A nanobody against an Alcaligenaceae HeH/LEM domain-containing protein

A glutamate projects from the last helix of the target, a HeH/LEM domain-containing protein from Alcaligenaceae, and meets both aromatic and charged side chains of the starting nanobody. The structures and binding effects described here may be plausible, but all are computed rather than measured.

The target sequence, possibly one domain of the protein: MKVTNPKPCLVNILVDGDYVRIGPDQSADVPEKAVAALIKAGVLVAAGGQHAQAGDDGPKDPADMRATELKAELDRLGVEYAGNASTEVLRSLYEAKLAEQAGQ

The starting nanobody: QVQLQESGGGLVQAGGSLRLSCAASGTISSFLLTGWYRQAPGKEREFVATIFRSGRIYYADSVKGRFTISRDNAKNTVYLQMNSLKPEDTAVYYCAVRLTYLDLPPYWGQGTQVTVSS

Modelled complex:
């Protein structure tokens, strides 16, 4: 699917172990599963799709994410979790992964 | 543009303590996370501790109970209190920030050397 970066900063997307870089106002064709959470968060805009209020709220803070949103991000990052894990456990796994990735 | 400056490194005997500081040029409370990472000679850079914008804190298993991360928003500074230091803690310690949860490169400080002698 085609997506556009509406932000004034560079967006990197992990696709099959490689990063796809999308500059400000630039577009790229990417697998839908790679960007579904980013489109929902308003970071990227699907071509011809509705704008998800990007720029007003910005990307959703992990502190404000619901369990379904956390599971989607953990799935994207390849992090395993118990199906009955609490929202706080899911949040901890996601934030721990973000912390580890900052070191890479 | 974010600039980070680490300080507080040095030479200390095993069992000793040091406090590292990371001063930021931006508003540190607005960053998604601020954290400490370290690299020993011949090894990959590894995660040590982070503090998220929300105030949630994460530690590597190797430092839990010995290291404490804290943040002073008024001074725009993040601290790492290192207690019960071991020779294996010897490394260059880096401060890093991520502005968002996106897969963007973090901003890095220059690093401060911590050496723990036996």
């Amino acid at each position: 699917m085609k997506v556009t970066n509406p932000k004034p900063c560079l967006v990197n997307i992990l696709v099959d172990g490689d990063y796809v870089r999308i500059g400000p106002d630039q577009s790229a064709d990417v697998p839908e599963k790679a960007v579904a959470a980013l489109i929902k968060a308003g970071v990227l805009v699907a071509a011809g799709g509705q704008h998800a209020q990007a720029g007003d709220d910005g990307p959703k803070d992990p502190a404000d994410m619901r369990a379904t949103e956390l599971k989607a991000e953990l799935d994207r990052l390849g992090v395993e979790y118990a199906g009955n894990a609490s929202t706080e456990v899911l949040r901890s796994l996601y934030e721990a992964k973000l912390a580890e990735q900052a070191g890479q | 543009q974010v600039q980070l400056q680490e300080s507080g490194g040095g030479l200390v005997q095993a069992g000793g303590s040091l406090r590292l500081s990371c001063a930021a040029s931006g508003t540190i409370s607005s960053f998604l996370l601020t954290g400490w990472y370290r690299q020993a000679p011949g090894k990959e850079r590894e995660f040590v501790a982070t503090i998220f914008r929300s105030g949630r804190i994460y530690y590597a298993d190797s430092v839990k109970g010995r290291f404490t991360i804290s943040r002073d928003n008024a001074k725009n500074t993040v601290y790492l209190q290192m207690n019960s230091l071991k020779p294996e803690d010897t490394a260059v310690y880096y401060c890093a920030v991520r502005l968002t949860y996106l897969d963007l490169p973090p901003y890095w400080g220059q690093g401060t050397q911590v050496t723990v002698s036996s």

Numbering runs sequentially along each chain, without an antibody scheme. The glutamate is target Glu95, which meets Phe52, Arg56 and Tyr58 of the binder's CDR2. The nanobody framework covers the end of that helix, around target Ala99 and Ala102, while binder Leu32, Arg53 and Tyr101 reach the target stretch from Pro59 to Pro62. Each variant edits the best design so far and is compared with it, and only improvements are carried forward.

1. In terms of predicted binding, Asp103 to His in CDR3 makes the binder superior to the starting design. The aspartate lies against target Tyr19, whereas the histidine has no lasting partner. The nanobody shifts, its Leu102 leaves target Val43, and its Arg98 gains a hydrogen bond to target Gln101. The benefit may therefore be indirect. His103 is kept.

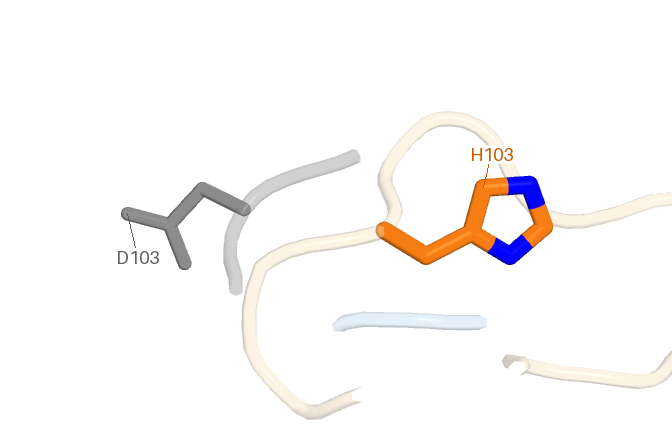
Asp103 to His, with the old side chain gray and the new one orange; target residues, blue in close-ups, are too distant to appear here. In every panel, a dashed line is a polar contact in that particular model; the text follows the consensus of the predictions, so the two can differ.

2. Looking at Phe52 to Leu in CDR2, the computed binding verdict is unfavorable. The ring rests on target Glu95 and Leu98, and with leucine the nanobody cannot be placed reliably. The broader aromatic surface may help seat this version of the binder.

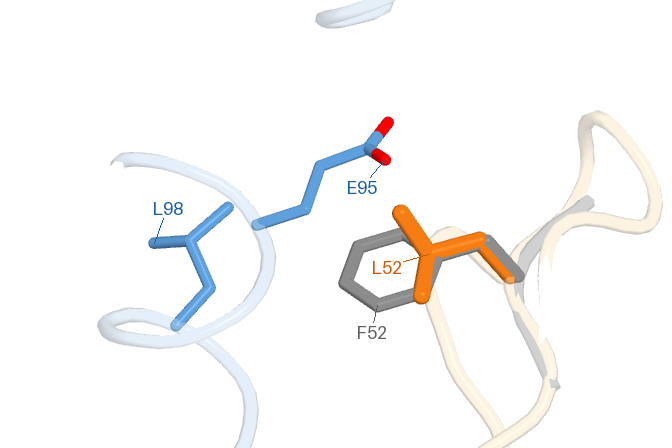
Phe52 to Leu, beside target Glu95 and Leu98.

3. In this model, Leu33 to Phe in CDR1 appears to leave the binder better at binding the target. Leucine reaches only target Leu98, while phenylalanine also covers Ala99 and Ala102, whose small side chains plausibly leave room for a flat ring. That seems to outweigh what is lost as the pose adjusts: binder Phe52 leaves target Leu98, and binder Arg98 gives up hydrogen bonds to target Gln101 and the target Leu98 backbone. Phe33 is kept.

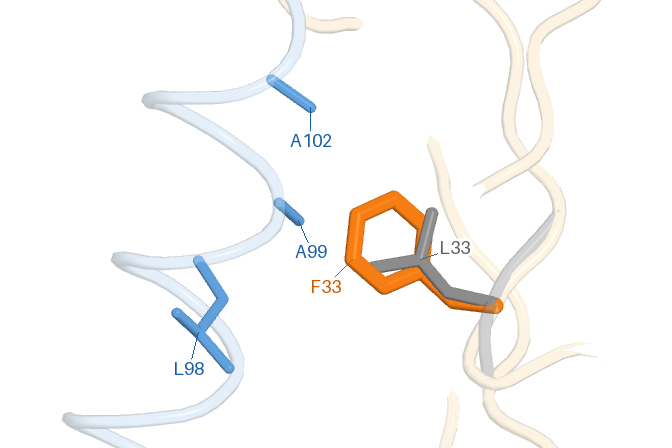
Leu33 to Phe, beside target Leu98, Ala99 and Ala102.

4. For binding the target, Thr50 to Met in CDR2 is predicted to make the binder far inferior to the best design so far. Threonine sits against target Ala99, and the variant finds no convincing placement. The long methionine probably does not fit where the helix comes so close.

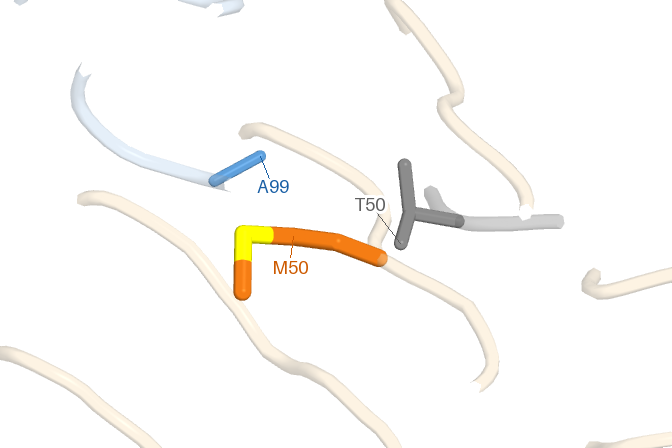
Thr50 to Met, beside target Ala99.

5. For Ser54 to Gly in CDR2, the predicted binding verdict is unfavorable. Serine only grazes target Glu95, and glycine loses even that as the binder moves. So faint a contact explains little, though glycine may loosen the loop.

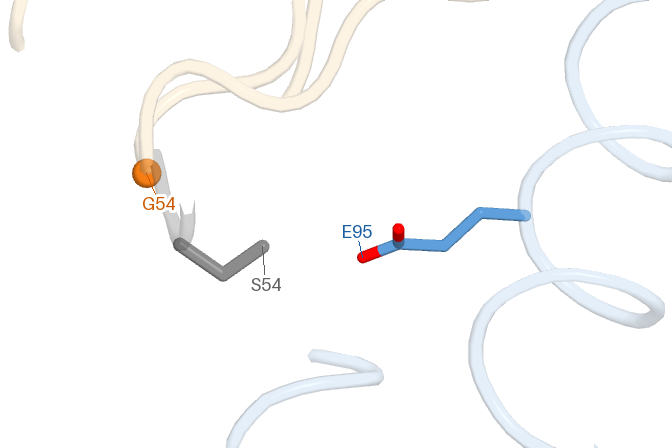
Ser54 to Gly, near target Glu95.

6. As modelled, Leu32 to Ile in CDR1 with Tyr58 to Lys in CDR2 leaves the binder much worse at binding. Beforehand, Leu32 contacts target Pro62, and Tyr58 lies along target Ser92, Glu95 and Ala96, hydrogen bonding to the glutamate. Afterwards no dependable pose emerges. Lysine could be a poor substitute for the ring despite its complementary charge, but this variant cannot separate the edits.

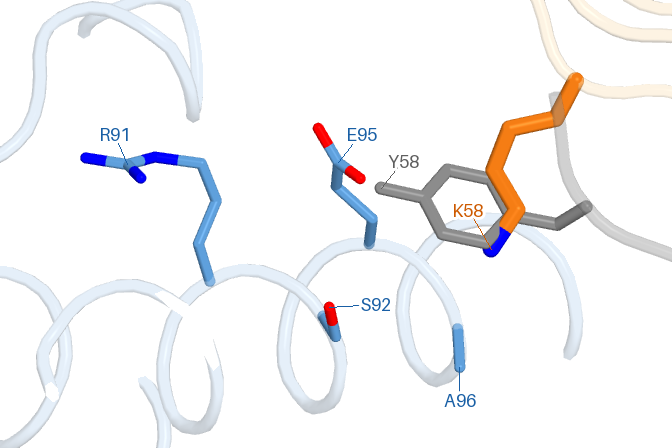
Tyr58 to Lys, with target Arg91, Ser92, Glu95 and Ala96.

7. In terms of computed binding, Phe33 to Leu in CDR1 with Leu102 to Met in CDR3 makes the binder inferior to the best design so far. Leu33 only brushes target Leu98, Ala99 and Ala102, and neither side chain at binder position 102 holds a contact. In the shifted pose, binder Phe52 and Arg98 pick up target Leu98 and Ala102 respectively, while binder Tyr101 loses target Lys60. Given variant 3, removing the ring is the likely cost.

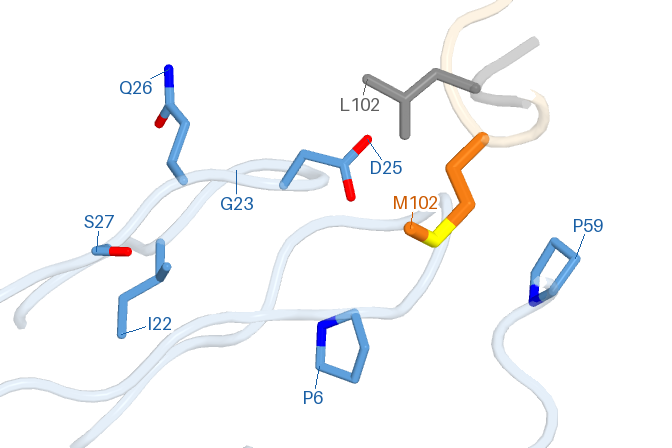
Leu102 to Met, with target residues including Pro6, Ile22, Gln26 and Pro59.

8. Looking at Pro106 to Tyr in CDR3, the modelled binding verdict is unfavorable. Either residue meets target Ala102, but the bulkier tyrosine seems to reseat the nanobody. Binder Phe52 regains target Leu98, while binder Phe33, Tyr101 and Trp108 lose target Ala99, Lys60 and Gly103 respectively.

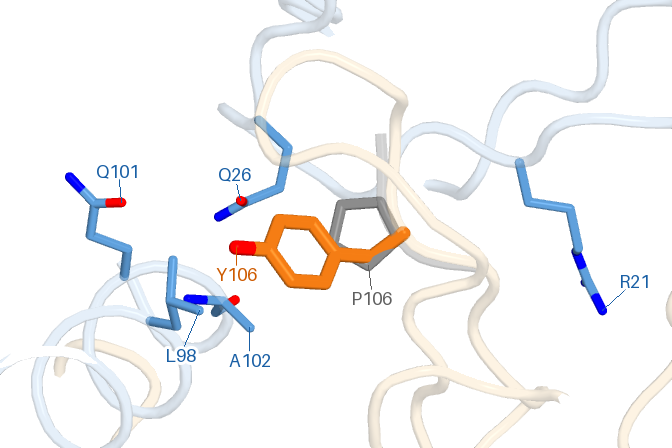
Pro106 to Tyr, with target residues including Leu98, Gln101 and Ala102.

9. In this model, Tyr101 to Arg in CDR3 appears to leave the binder better at binding. Tyrosine simply leans on target Pro59 and Lys60. Arginine extends along target Pro59, Pro62, Met65 and Tyr94, hydrogen bonds to the Lys60 backbone and forms a salt bridge with Glu73. Its long stem and charged tip seem well matched to a nonpolar groove ending in an acid. As the pose shifts, binder Arg98 recovers its hydrogen bond to the target Leu98 backbone, and binder Thr100 meets target Pro59. Arg101 is kept.

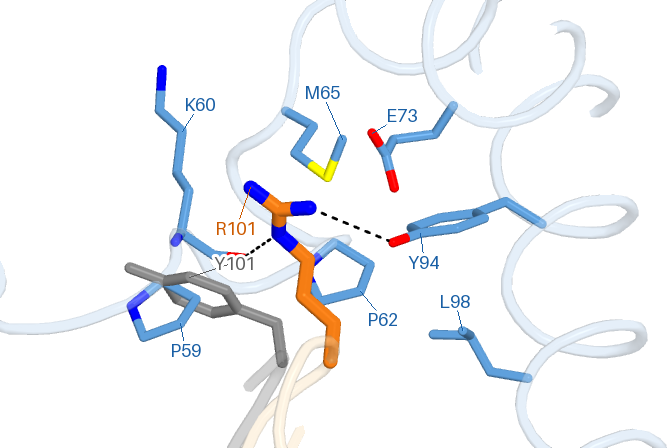
Tyr101 to Arg, among target Pro59, Lys60, Pro62, Met65, Glu73, Tyr94 and Leu98.

10. For binding the target, Arg53 to His with Ser54 to Glu, both in CDR2, is predicted to make the binder far inferior to the best design so far. Histidine touches and hydrogen bonds to target Asp61, but the arginine's salt bridge is gone. Where serine skims target Ala63 and Glu95, the new glutamate puts negative charge beside Glu95. Binder Thr100 also slips off target Pro59. Both edits plausibly weaken the match to this acidic surface.

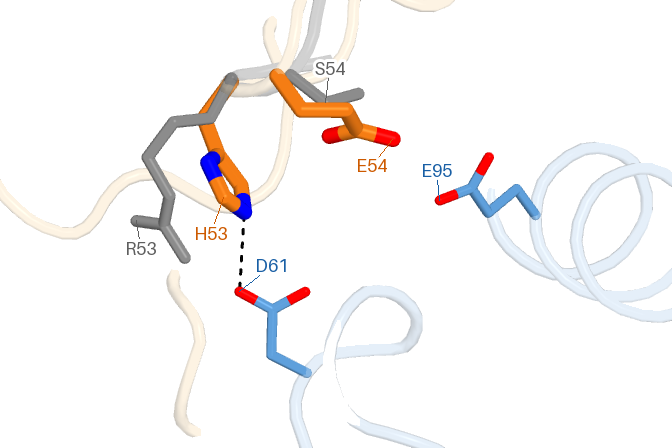
Arg53 to His and Ser54 to Glu, with target Asp61 and Glu95.

11. For Arg56 to Asp in CDR2 with Thr100 to Pro in CDR3, the computed binding verdict is strongly unfavorable. Arg56 forms a salt bridge with target Glu95 despite lying against target Arg91, and aspartate turns that pairing into a meeting of like charges. Proline keeps little of threonine's contact with target Pro59. The binder shifts, its Arg98 and Arg101 lose their hydrogen bonds to the target backbone, and Arg101 leaves target Pro62. Repulsion, a distorted CDR3 or both could be responsible.

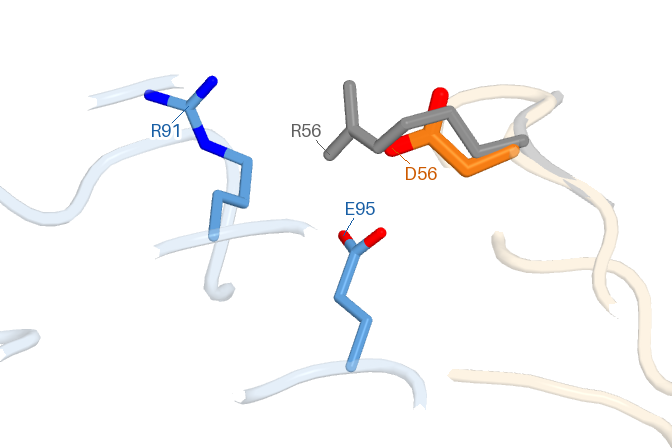
Arg56 to Asp, with target Arg91 and Glu95.

12. As modelled, Phe33 to Trp in CDR1 with Leu99 to Ile in CDR3 leaves the binder much worse at binding. Tryptophan retains target Ala102 but not Leu98 or Ala99, which suggests it is too large to lie as phenylalanine does. Isoleucine loses the leucine's contact with target Pro8, and binder Trp108 comes off target Gly103. Neither edit can be blamed alone.

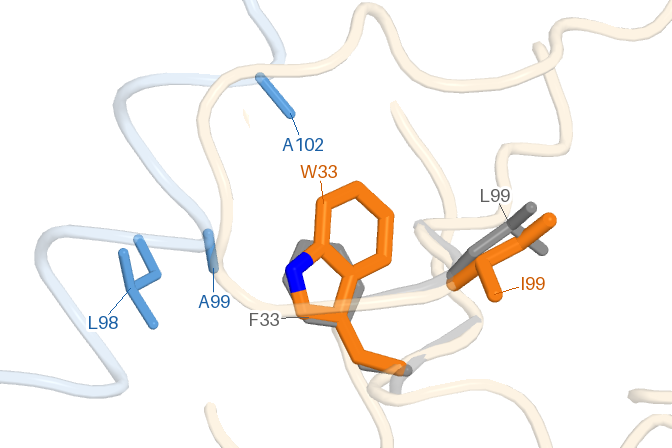
Phe33 to Trp and Leu99 to Ile, with target Leu98, Ala99 and Ala102.

13. In terms of predicted binding, Arg53 to Tyr makes the binder inferior to the best design so far. The pose moves, and the salt bridge to target Asp61 gives way to a glancing contact. Together with variant 10, this suggests that positive charge is what this CDR2 position contributes.

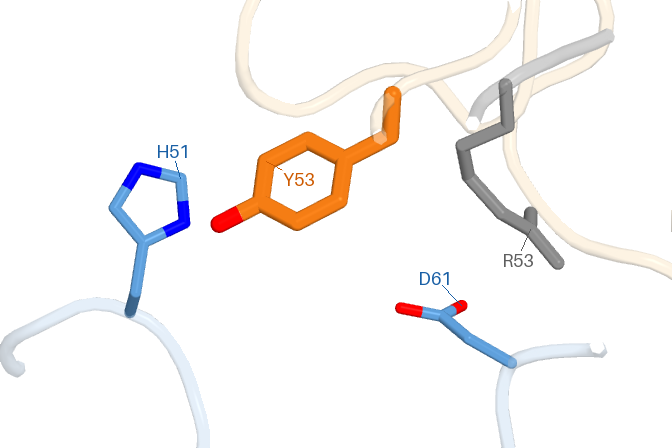
Arg53 to Tyr, with target His51 and Asp61.

14. Looking at Leu32 to Ile alone, the computed binding verdict is unfavorable. Leucine sits against target Pro62, which isoleucine, branching nearer the backbone, hardly reaches. As the nanobody resettles, its Phe33 loses target Ala99, its Thr100 loses target Pro59, and its Arg98 no longer bonds to the target backbone. Shape seems to matter here as well as hydrophobicity, so this edit may account for part of the loss in variant 6.

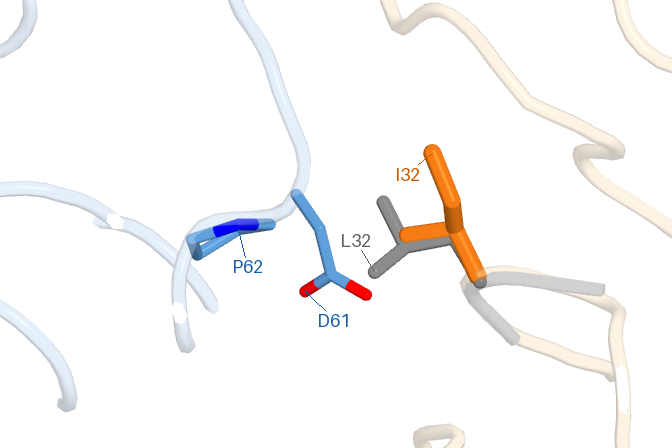
Leu32 to Ile, beside target Asp61 and Pro62.

15. In this model, Ser54 to Gly, now in the presence of binder Arg101, appears to leave the binder worse at binding. Serine's light touches on target Ala63 and Glu95 disappear and the pose changes. As in variant 5, extra flexibility in CDR2 is a possible cause.

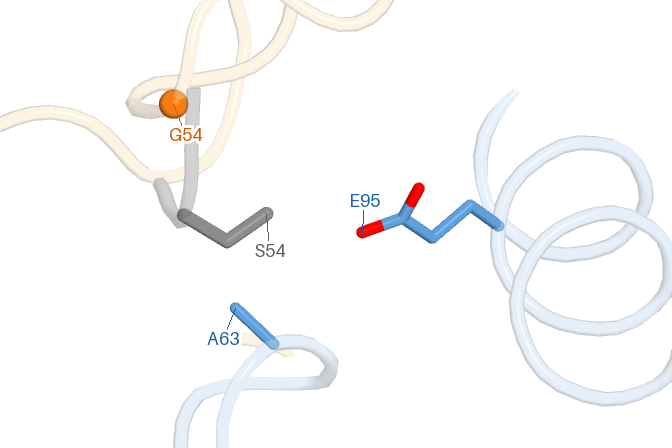
Ser54 to Gly, near target Ala63 and Glu95.

16. For binding the target, Gly26 to Ser in CDR1 is predicted to put the binder on par with the best design so far. Neither residue engages the target consistently, and Gly26 stays.

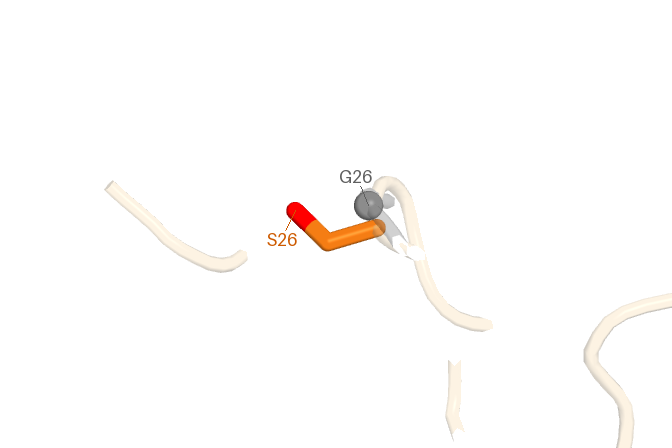
Gly26 to Ser, with no target residue near enough to draw.

17. For Phe52 to Leu, now alongside binder Phe33 and Arg101, the modelled binding verdict is neutral. Leucine preserves the contact with target Glu95, although the shifted binder loses contacts from Phe33 and Pro106 to target Ala102, and from Trp108 to target Gly103. Unlike in variant 2, the ring being replaced no longer rests on target Leu98, which may make it easier to spare. Phe52 stays.

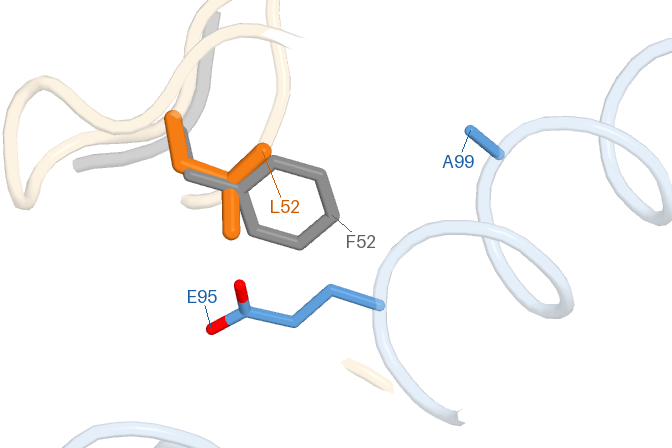
Phe52 to Leu, with target Glu95 and Ala99.

18. As modelled, Phe52 to Lys leaves the binder much worse at binding. Lysine might seem a natural partner for target Glu95, yet the complex has no trustworthy arrangement. Phenylalanine probably covers the nonpolar stem of that glutamate, in a spot too enclosed for a charged group.

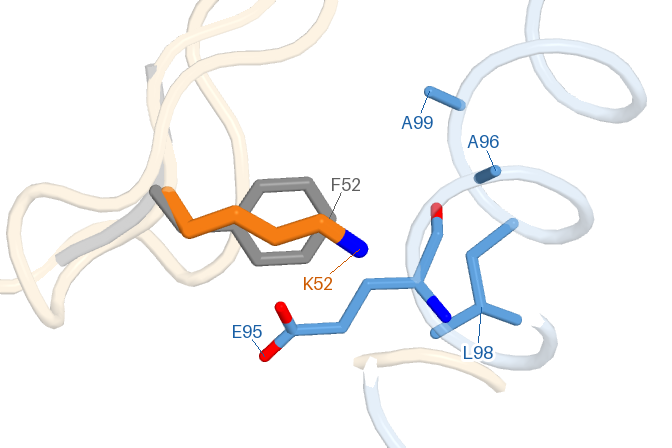
Phe52 to Lys, with target Glu95, Ala96, Leu98 and Ala99.

19. In terms of predicted binding, Arg98 to Leu with Leu102 to Thr, both in CDR3, makes the binder superior to the best design so far. The new leucine gives up the arginine's hydrogen bond to the target Leu98 backbone and finds no stable partner, while threonine maintains the contact with target Pro59. In the adjusted pose, binder Arg45 gains a hydrogen bond to the target Gly103 backbone, and binder Tyr37 leaves target Ala102. These exchanges do not clearly explain the gain, and neither edit is tested alone. Both are kept.

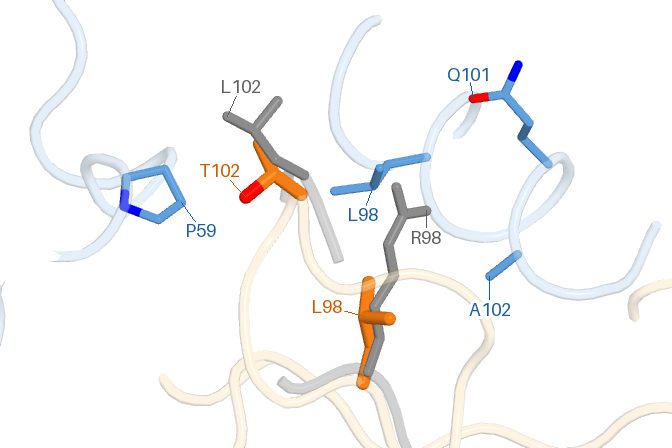
Arg98 to Leu and Leu102 to Thr, with target Pro59, Leu98, Gln101 and Ala102.

The best design overall is variant 19, which carries Leu33 to Phe, Arg98 to Leu, Tyr101 to Arg, Leu102 to Thr and Asp103 to His. It is predicted to bind far better than the start, with moderate confidence in the modelled interface.

Its sequence: QVQLQESGGGLVQAGGSLRLSCAASGTISSFLFTGWYRQAPGKEREFVATIFRSGRIYYADSVKGRFTISRDNAKNTVYLQMNSLKPEDTAVYYCAVLLTRTHLPPYWGQGTQVTVSS

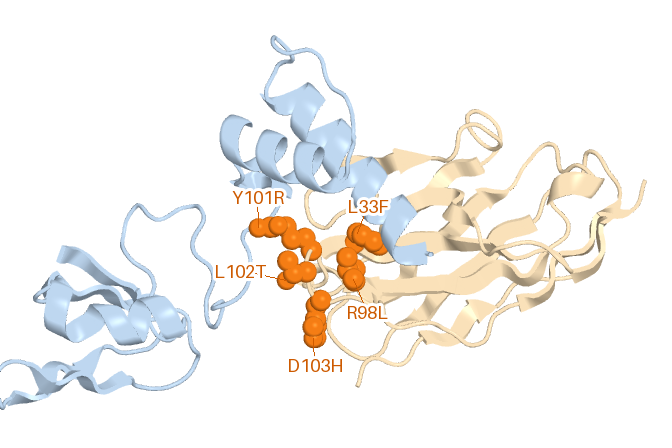
The whole final complex, with the target pale blue, the binder pale orange and the side chains that differ from the start as orange spheres.

The predictions favor a binder that lays closely fitted side chains along the target's last helix. On the binder, that means phenylalanine at 33 over target Leu98, Ala99 and Ala102, a compact threonine at 50, and a nonpolar residue at 52, where phenylalanine is more dependable than leucine. Binder Tyr58 and framework Tyr37, Phe47 and Trp108 complete this face, though none is tested alone. Beside it, leucine at binder position 32 suits target Pro62.

Around that core, the predictions favor arginines that reach the target's acids: binder Arg101 to Glu73, Arg53 to Asp61 and, on less direct evidence, Arg56 to Glu95. Binder His103 and the pair Leu98 and Thr102 are also favored, for less evident reasons. The binder edits to avoid are methionine at 50, tyrosine at 53 or 106, lysine at 52, isoleucine at 32 and glycine at 54. Acids at 54 or 56, lysine at 58 and tryptophan at 33 also look risky, although each appears only alongside another edit.